# Shaping a minibinder against a peptidase A2 domain-containing protein

Target sequence, from a peptidase A2 domain-containing protein: MGTFRYPIVVYDPEGKNKREIQALVDTGATYTWIPRPILEDLGYRPSFKQRLRLADGNIIVRDGCEAVVEIDGARRTTVVIFGDPDSEALLGAVTLEQFSLAPDPVTKRLIPVEALLMGFLNRPS

Starting binder sequence: DEEVTPEEIERVLRLLREALRAFVEEMRRRGVPPERLEEFRRFMEEKIRRARESGRGEKFVLIFRHLPGLEPSPRQRRKPAEFLFALVAAQ

In silico complex, binder last:
């Protein structure tokens, strides 16, 4: 279900420099993950450790920070986890809720949460 | 504190059902036909039930803990619950 890519923009803390990346929409991930080189190149440094439960039940600890992210023109500060250098960026559930967006499985786009719910209500039986 | 308890899972599931009832009532007031509302209610109840049986309740607690307005209040519970609805419905 959450296996399509979506463009997001990550800004440096001052909003001067930015990187546009493709993130895999993954509601199975609580948090958004961004490869460490991308965050470090924008000047982010770890500010906390985050305990994470993986799909297999294992617990890991990863570096995290708050980063400025833009989705469809809206810009918000969100928690991000520093991912391995060669990993995919993931757009996680907490970030999506902050933007009030949900994945539409039919169109493979992010749409407002209320629009998704109204879509279920208006489906022909 | 860091571990999700069965009590937390049941609480989140109750909040989802309360929000479902409130959402259905709001849609009823907006004129959505009762037959459509009953179909939607059944659809969402089944999705919530399957999420519980598949063990996804822990995931929803973890997500819910980090959403704005985690402390229960009538105004704050609705938006986070609607987001969780959307995730459950998309399963």
């Amino acid at each position: 279900m959450g296996t399509f890519r979506y463009p997001i923009v990550v800004y440096d803390p001052e909003g001067k420099n930015k990187r546009e990346i493709q993130a895999l929409v993954d509601t199975g991930a609580t948090y958004t993950w961004i490869p460490r080189p991308i965050l470090e190149d924008l000047g982010y440094r770890p500010s906390f450790k985050q305990r994470l439960r993986l799909a297999d039940g294992n617990i890991i600890v990863r570096d995290g920070c708050e980063a400025v992210v833009e989705i469809d023109g809206a810009r918000r500060t969100t928690v991000v986890i520093f991912g391995d250098p060669d990993s995919e960026a993931l757009l996680g559930a907490v970030t999506l809720e902050q933007f009030s967006l949900a994945p539409d499985p039919v169109t493979k786009r992010l749409i407002p949460v209320e629009a998704l719910l109204m879509g279920f209500l208006n489906r022909p039986s | 504190d860091e571990e999700v308890t069965p009590e937390e899972i049941e609480r989140v599931l109750r909040l989802l059902r309360e929000a479902l009832r409130a959402f259905v009532e709001e849609m009823r007031r907006r004129g959505v036909p009762p037959e459509r509302l009953e179909e939607f209610r059944r659809f969402m109840e089944e999705k919530i039930r399957r999420a519980r049986e598949s063990g996804r309740g822990e995931k929803f607690v973890l997500i819910f803990r980090h959403l704005p307005g985690l402390e229960p209040s009538p105004r704050q519970r609705r938006k986070p619950a609607e987001f969780l609805f959307a995730l459950v419905a998309a399963q």

The site includes two helical stretches of the target. One carries A93, V94, L96 and the acidic E97, and the other presents the hydrophobic L117, M118, F120 and L121. The target also offers a loop running from T27 to Y31 and a strand bearing R51 and R53.

All structures and binding effects here are computed rather than measured, so they may be mistaken. Each design modifies the running best, initially the starting binder. Residues belong to the binder unless identified as the target's.

## Helix 4 and the target's helices

Q: What do K79R and F85L, both in binder helix 4, do together?

A: Computed binding goes up, and this design becomes the running best. Neither original residue has a lasting contact with the target. R79 forms a salt bridge with target E97 and hydrogen bonds to the backbone of target E97 and Q98, while L85 rests against target L117. Either the charge pairing or the hydrophobic contact could account for the gain.

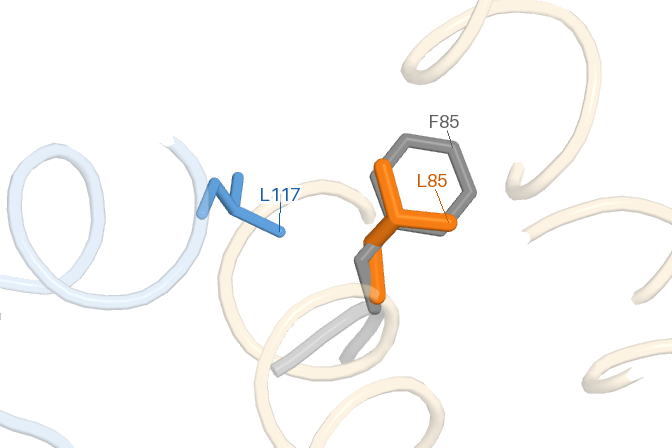
F85L beside target L117, with the old side chain in gray, the new one in orange and the target in blue. In every panel, a dashed line is a polar contact in that particular model; the text goes by what most predictions agree on, which may be fewer bonds.

Q: How does the binder respond to V32A in a loop plus R79L?

A: Computed binding goes down, so neither change stays. V32 sits against target L121, which the shorter alanine hardly reaches. L79 only grazes target E97 and cannot make arginine's salt bridge or hydrogen bonds. Both losses may contribute.

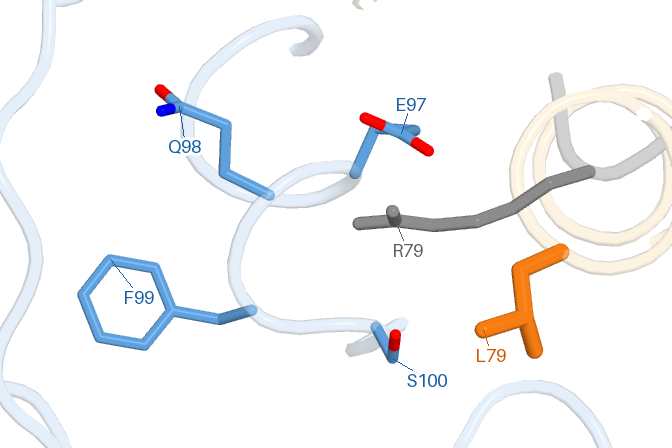
R79L with target E97, Q98, F99 and S100.

Q: What happens with M27Q alone, in helix 1?

A: Computed binding holds about level, and the running best keeps M27. Glutamine lies against target M118 and L121 just as methionine does. Its similar length may let it fill the same space despite its polar tip.

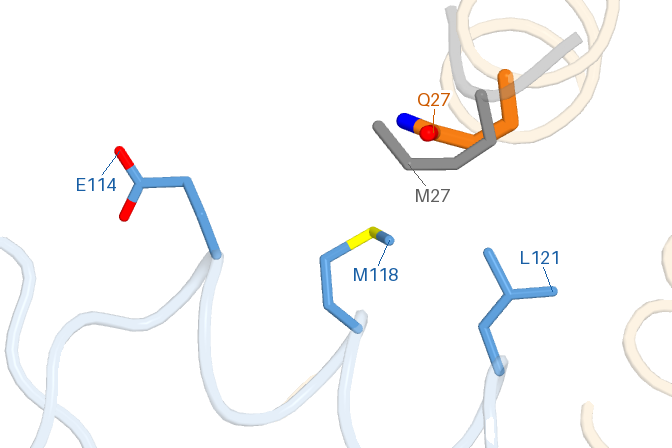
M27Q near target E114, M118 and L121.

## The binder's hydrophobic face

Q: What follows from L67F, in the loop after helix 3, with F83I and A86S in helix 4?

A: Computed binding goes down sharply, and the design is set aside. In the running best, L67 touches target V94 and E97, F83 lies on target A93, L96 and E97, and A86 meets target L117. The variant cannot be placed reliably on the target, so its contacts are unknown. Disrupted packing is plausible, but no single change can be blamed.

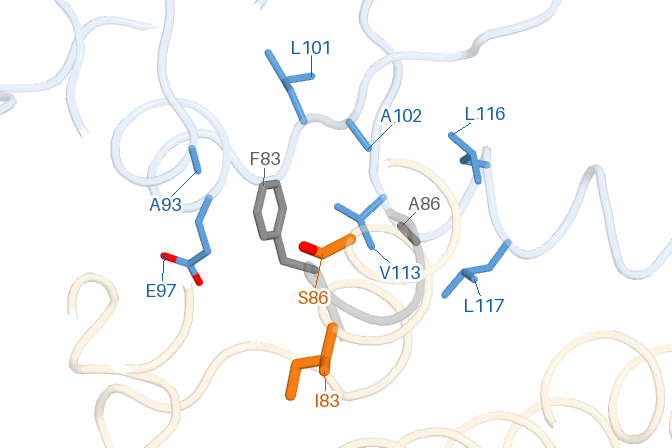
F83I and A86S, overlaid on the earlier design's pose, near target A93, E97, V113 and L117.

Q: How do F43V, H66I and F83K, in helices 2, 3 and 4, fare together?

A: They send computed binding far down and are dropped. Beforehand, F43 meets target F120, while H66 touches target T30 and Y31 and hydrogen bonds to the latter. The variant's placement is too uncertain to read. Losing these rings, or putting a charge in place of F83's nonpolar surface, might be responsible.

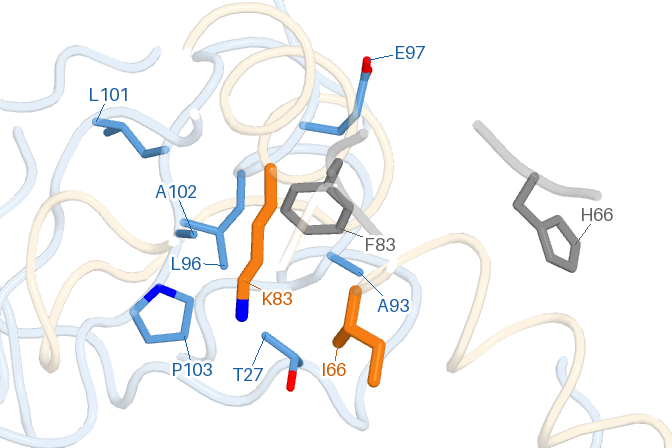
F83K and H66I, laid onto the earlier design's pose, with target T27, A93, L96 and E97.

Q: What is the effect of F23E in helix 1?

A: Computed binding goes down steeply, so F23 stays. Its ring contacts target L117 and M118, whereas glutamate retains only target L117. Elsewhere, F40 loses target L121 and A89 loses target F120. Since the change comes alone, it suggests that this hydrophobic patch is a poor home for a carboxylate, which is costly to remove from water.

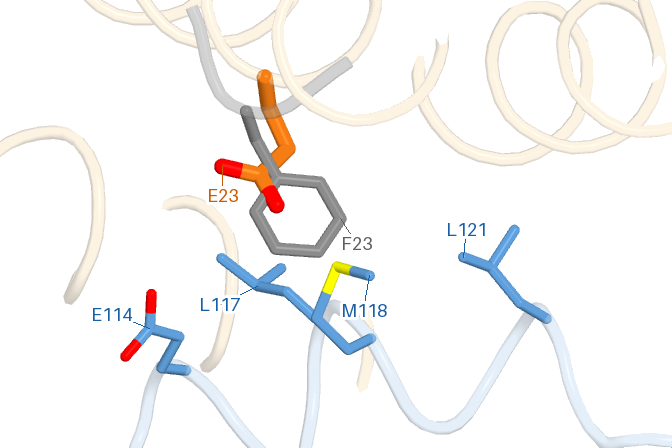
F23E among target E114, L117, M118 and L121.

Q: Where do R79L, E82L and A86L, all in helix 4, take computed binding?

A: Far down, leaving the running best as it is. L82 settles on target L117, which E82 only skims, and L86 reaches target L116 as well as alanine's partner, target L117. However, L79 again gives up the salt bridge and backbone hydrogen bonds. That loss may outweigh the added packing, or leucine may be too bulky at position 86.

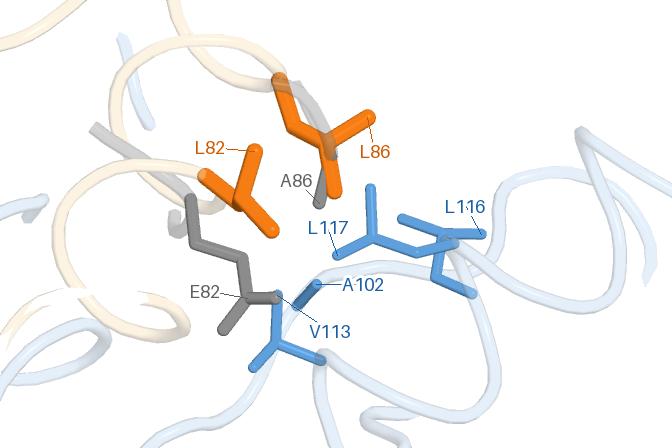
A86L and E82L with target A102, V113, L116 and L117.

Q: What comes of pairing L67M with F83W?

A: Computed binding goes down, and the pair is discarded. W83 keeps phenylalanine's partners, adds target S100 and V113, and hydrogen bonds to the backbone of target L101. Meanwhile, M67 keeps target E97 but loses target V94, F23 loses target M118, and R36 and R79 lose some hydrogen bonding to the target backbone. The larger ring may gain its contacts at its neighbours' expense, though L67M could also be the cause.

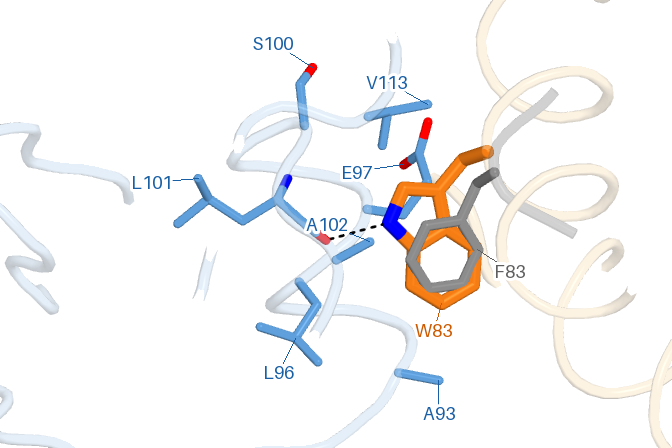
F83W with target A93, L96, E97, S100, L101 and V113.

## Around target E97

Q: What does P80F do in helix 4?

A: Computed binding goes up by a large margin, making this the running best. Proline scarcely reaches target E97, whereas F80 lies against it and also hydrogen bonds to it through the binder backbone. Proline has no backbone NH to donate, so the gain may come from freeing that group as well as from adding a ring. R79 keeps its salt bridge to target E97 but loses its hydrogen bond to that residue's backbone.

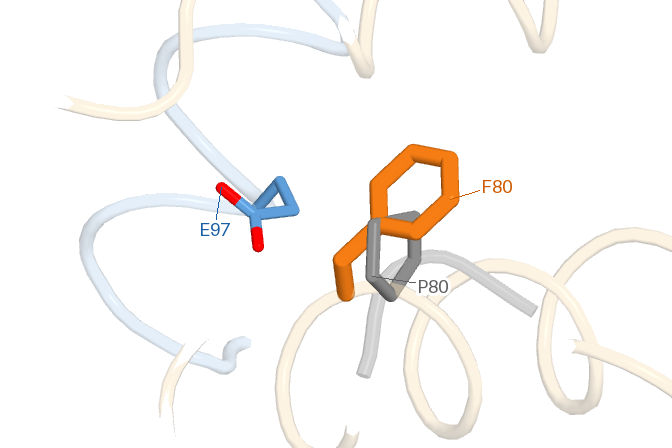
P80F next to target E97.

Q: How does I63M in helix 3 perform alongside R79M?

A: The pair takes computed binding down and is not kept. I63 contacts target A93, V94 and E97, while M63 holds only the first of these. M79 merely brushes target E97 and S100, with no salt bridge. Thinner packing and the missing charge are both plausible causes.

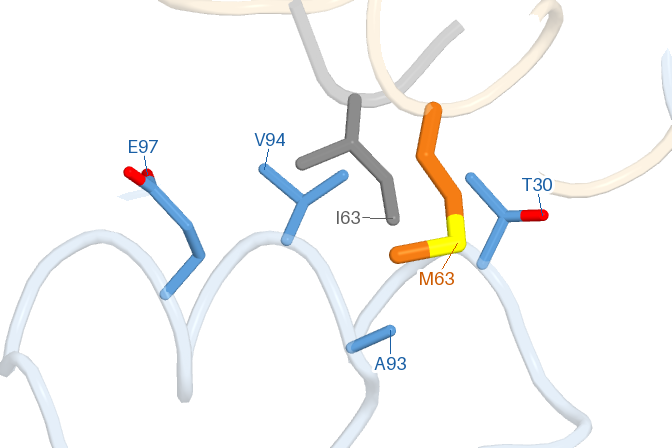
I63M with target T30, A93, V94 and E97.

## The target's strand and hydrophobic patch

Q: What results from E58R in helix 3 with L85R in helix 4?

A: Computed binding goes a long way down, and both changes are dropped. E58 forms a salt bridge with target R53, and L85 rests on target L117. No trustworthy bound arrangement emerges for the variant. By inference, R58 would face a like charge and R85 would bring a charge to a hydrophobic contact.

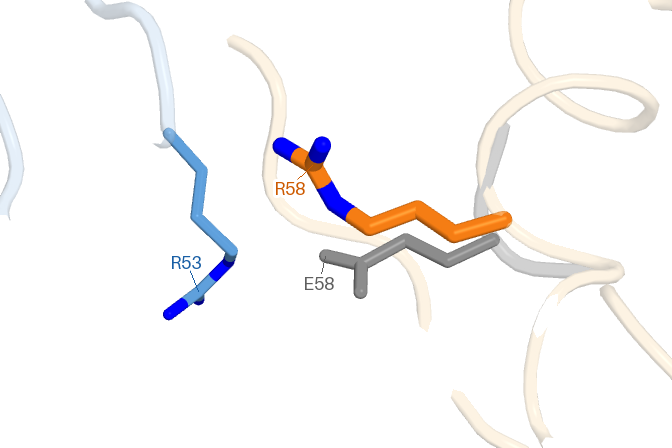
E58R, superimposed on the earlier design's pose, beside target R53.

Q: How does A89Y, near the end of helix 4, affect the design?

A: Computed binding goes down heavily, so A89 remains. Alanine touches target F120, and tyrosine extends that contact to target L116 and L117, while R36 loses its packing against target L121. These contacts do not explain so large a fall. The position may have room only for a small side chain.

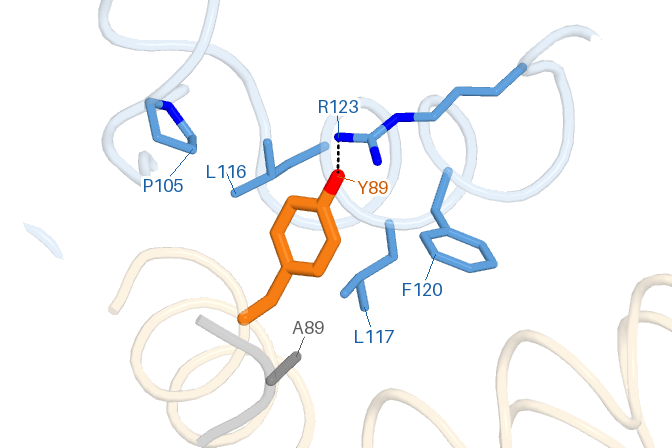
A89Y with target P105, L116, L117, F120 and R123.

Q: What happens when M27Q and E82L are combined with L62Y in helix 3?

A: Computed binding goes up, and all three changes enter the running best. L62 hardly meets target T30, but Y62 lies against target T30 and R53 and hydrogen bonds to the latter's backbone. Q27 keeps target L121 and loses target M118, while L82, like E82, makes only glancing contact. The gain comes despite lost salt bridges from R30 to target E114 and from E58 to target R53. Tyrosine's ring and hydroxyl seem suited to this partly polar surface, but its contribution is not isolated.

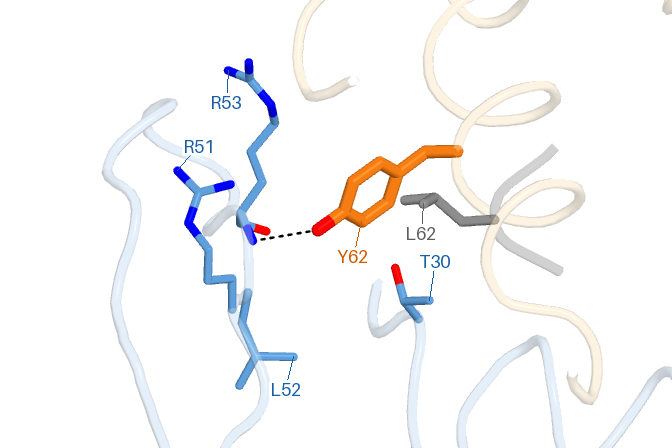
L62Y with target T30, R51, L52 and R53.

## The binder's basic side chains

Q: What does R79K, restoring the original lysine, do now?

A: Computed binding is about unchanged, and R79 is retained. K79 preserves the salt bridge to target E97 and adds hydrogen bonds to the backbone of target E97 and Q98, while Y62 loses its bond to target R53. Either positive residue appears to serve here. Lysine has no steady contact in the starting binder, so its role probably depends on its surroundings.

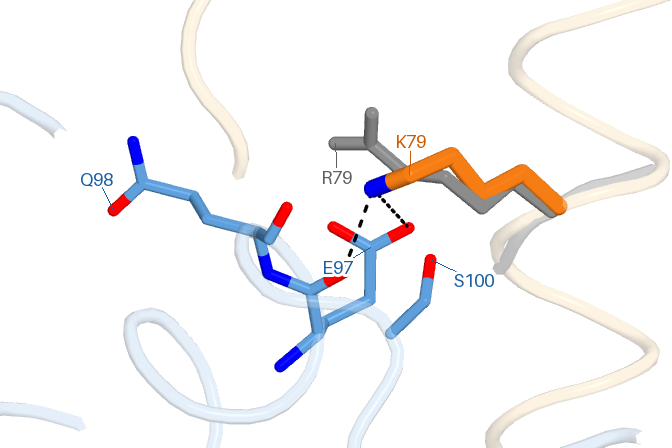
R79K near target E97, Q98 and S100.

Q: And what about K59R in helix 3?

A: There is little movement in computed binding, so K59 stays. Lysine touches target G28 and hydrogen bonds to the backbone of target T27 and G28. Arginine bonds to target T30 instead, apparently an even trade within the same loop.

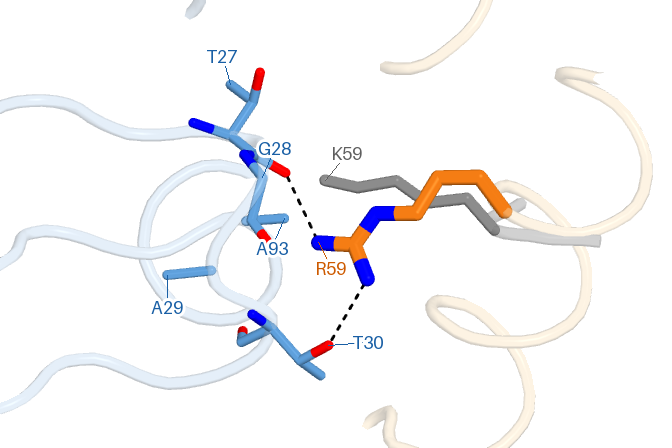
K59R with target T27, G28, A29 and T30.

## Around target L121

Q: What is the result of Q27M, which returns methionine to helix 1?

A: Computed binding goes down, and the running best keeps Q27. Methionine adds target M118 to glutamine's contact with target L121, but R36 no longer rests on target L121, nor K59 on target G28. Because the two residues perform alike in the earlier M27Q design, glutamine's advantage probably depends on the rest of the binder. Its own contacts do not account for it.

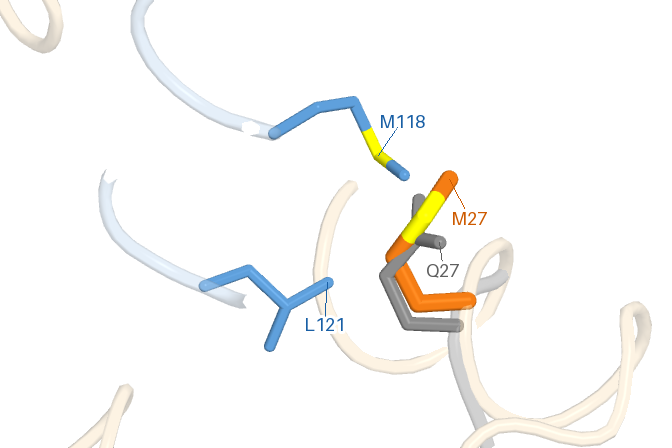
Q27M beside target M118 and L121.

Q: How do E39W and F40D in helix 2 fare with the loop change P68W?

A: Computed binding goes far down, and none is adopted. E39 and P68 lightly touch target S125 and V94, respectively, and neither tryptophan finds a steady partner. F40 lies against target F120 and L121, but D40 keeps only the latter. Placing a charge on this hydrophobic patch is a likely cost, though the tryptophans may contribute.

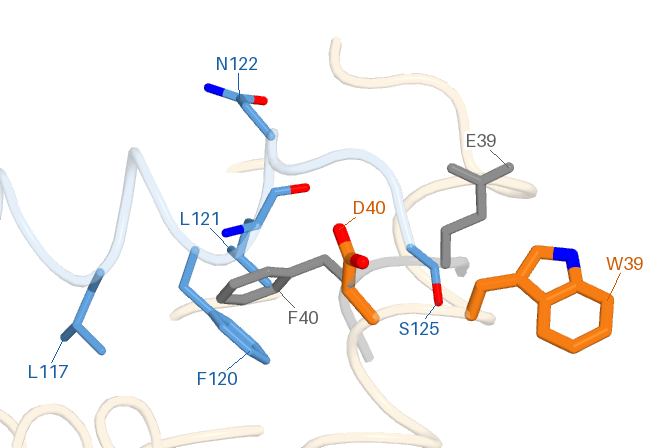
F40D and E39W with target L117, F120, L121 and S125.

Q: What do L37F in helix 2 and R79Y do together?

A: They drive computed binding sharply down, and the running best stands. L37 only grazes target L121, while R79 pairs with target E97. The variant has no dependable placement from which to read contacts. Tyrosine cannot supply the salt bridge, but the added bulk at position 37 could matter too.

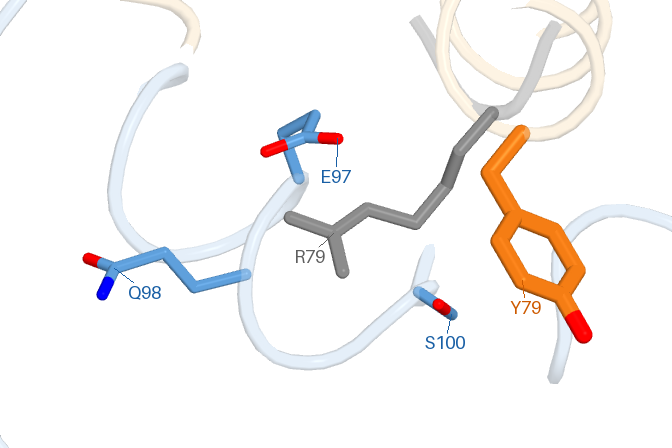
R79Y, overlaid on the earlier design's pose, with target E97, Q98 and S100.

## The whole interface

The best design overall carries M27Q, L62Y, K79R, P80F, E82L and F85L. Its computed binding is far above that of the starting binder, and its interface is predicted with confidence.

Final binder sequence: DEEVTPEEIERVLRLLREALRAFVEEQRRRGVPPERLEEFRRFMEEKIRRARESGRGEKFVYIFRHLPGLEPSPRQRRRFALFLLALVAAQ

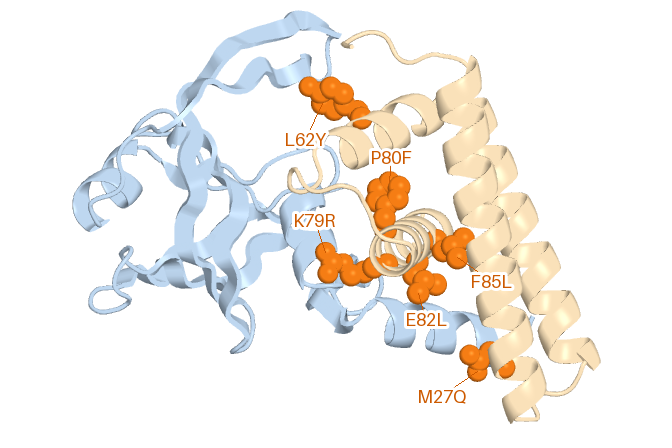
The final complex, with the target in pale blue, the binder in pale orange and side chains that differ from the start as orange spheres.

The predictions favor a largely hydrophobic face against target L117, M118, F120 and L121, supplied by F23, F40, F43, L85 and a small A89. Single changes support positions 23 and 89 most directly. Glutamine at position 27 matches or beats methionine, depending on the background.

Around target E97, they favor phenylalanine over proline at position 80 and a positive side chain, arginine or lysine, at position 79. I63, L67 and F83 provide nonpolar packing on the same target helix, although they are only ever changed alongside other residues. Toward the target's loop and strand, the favored design uses side chains that can both pack and hydrogen bond: K59, Y62 and H66, with arginine also tolerated at position 59.

The predictions argue against charges on the hydrophobic face, uncharged residues at position 79 and a bulky ring at position 89. Designs that enlarge positions 83 or 86 also lose computed binding, so a side chain that touches more of this target does not necessarily make a better design.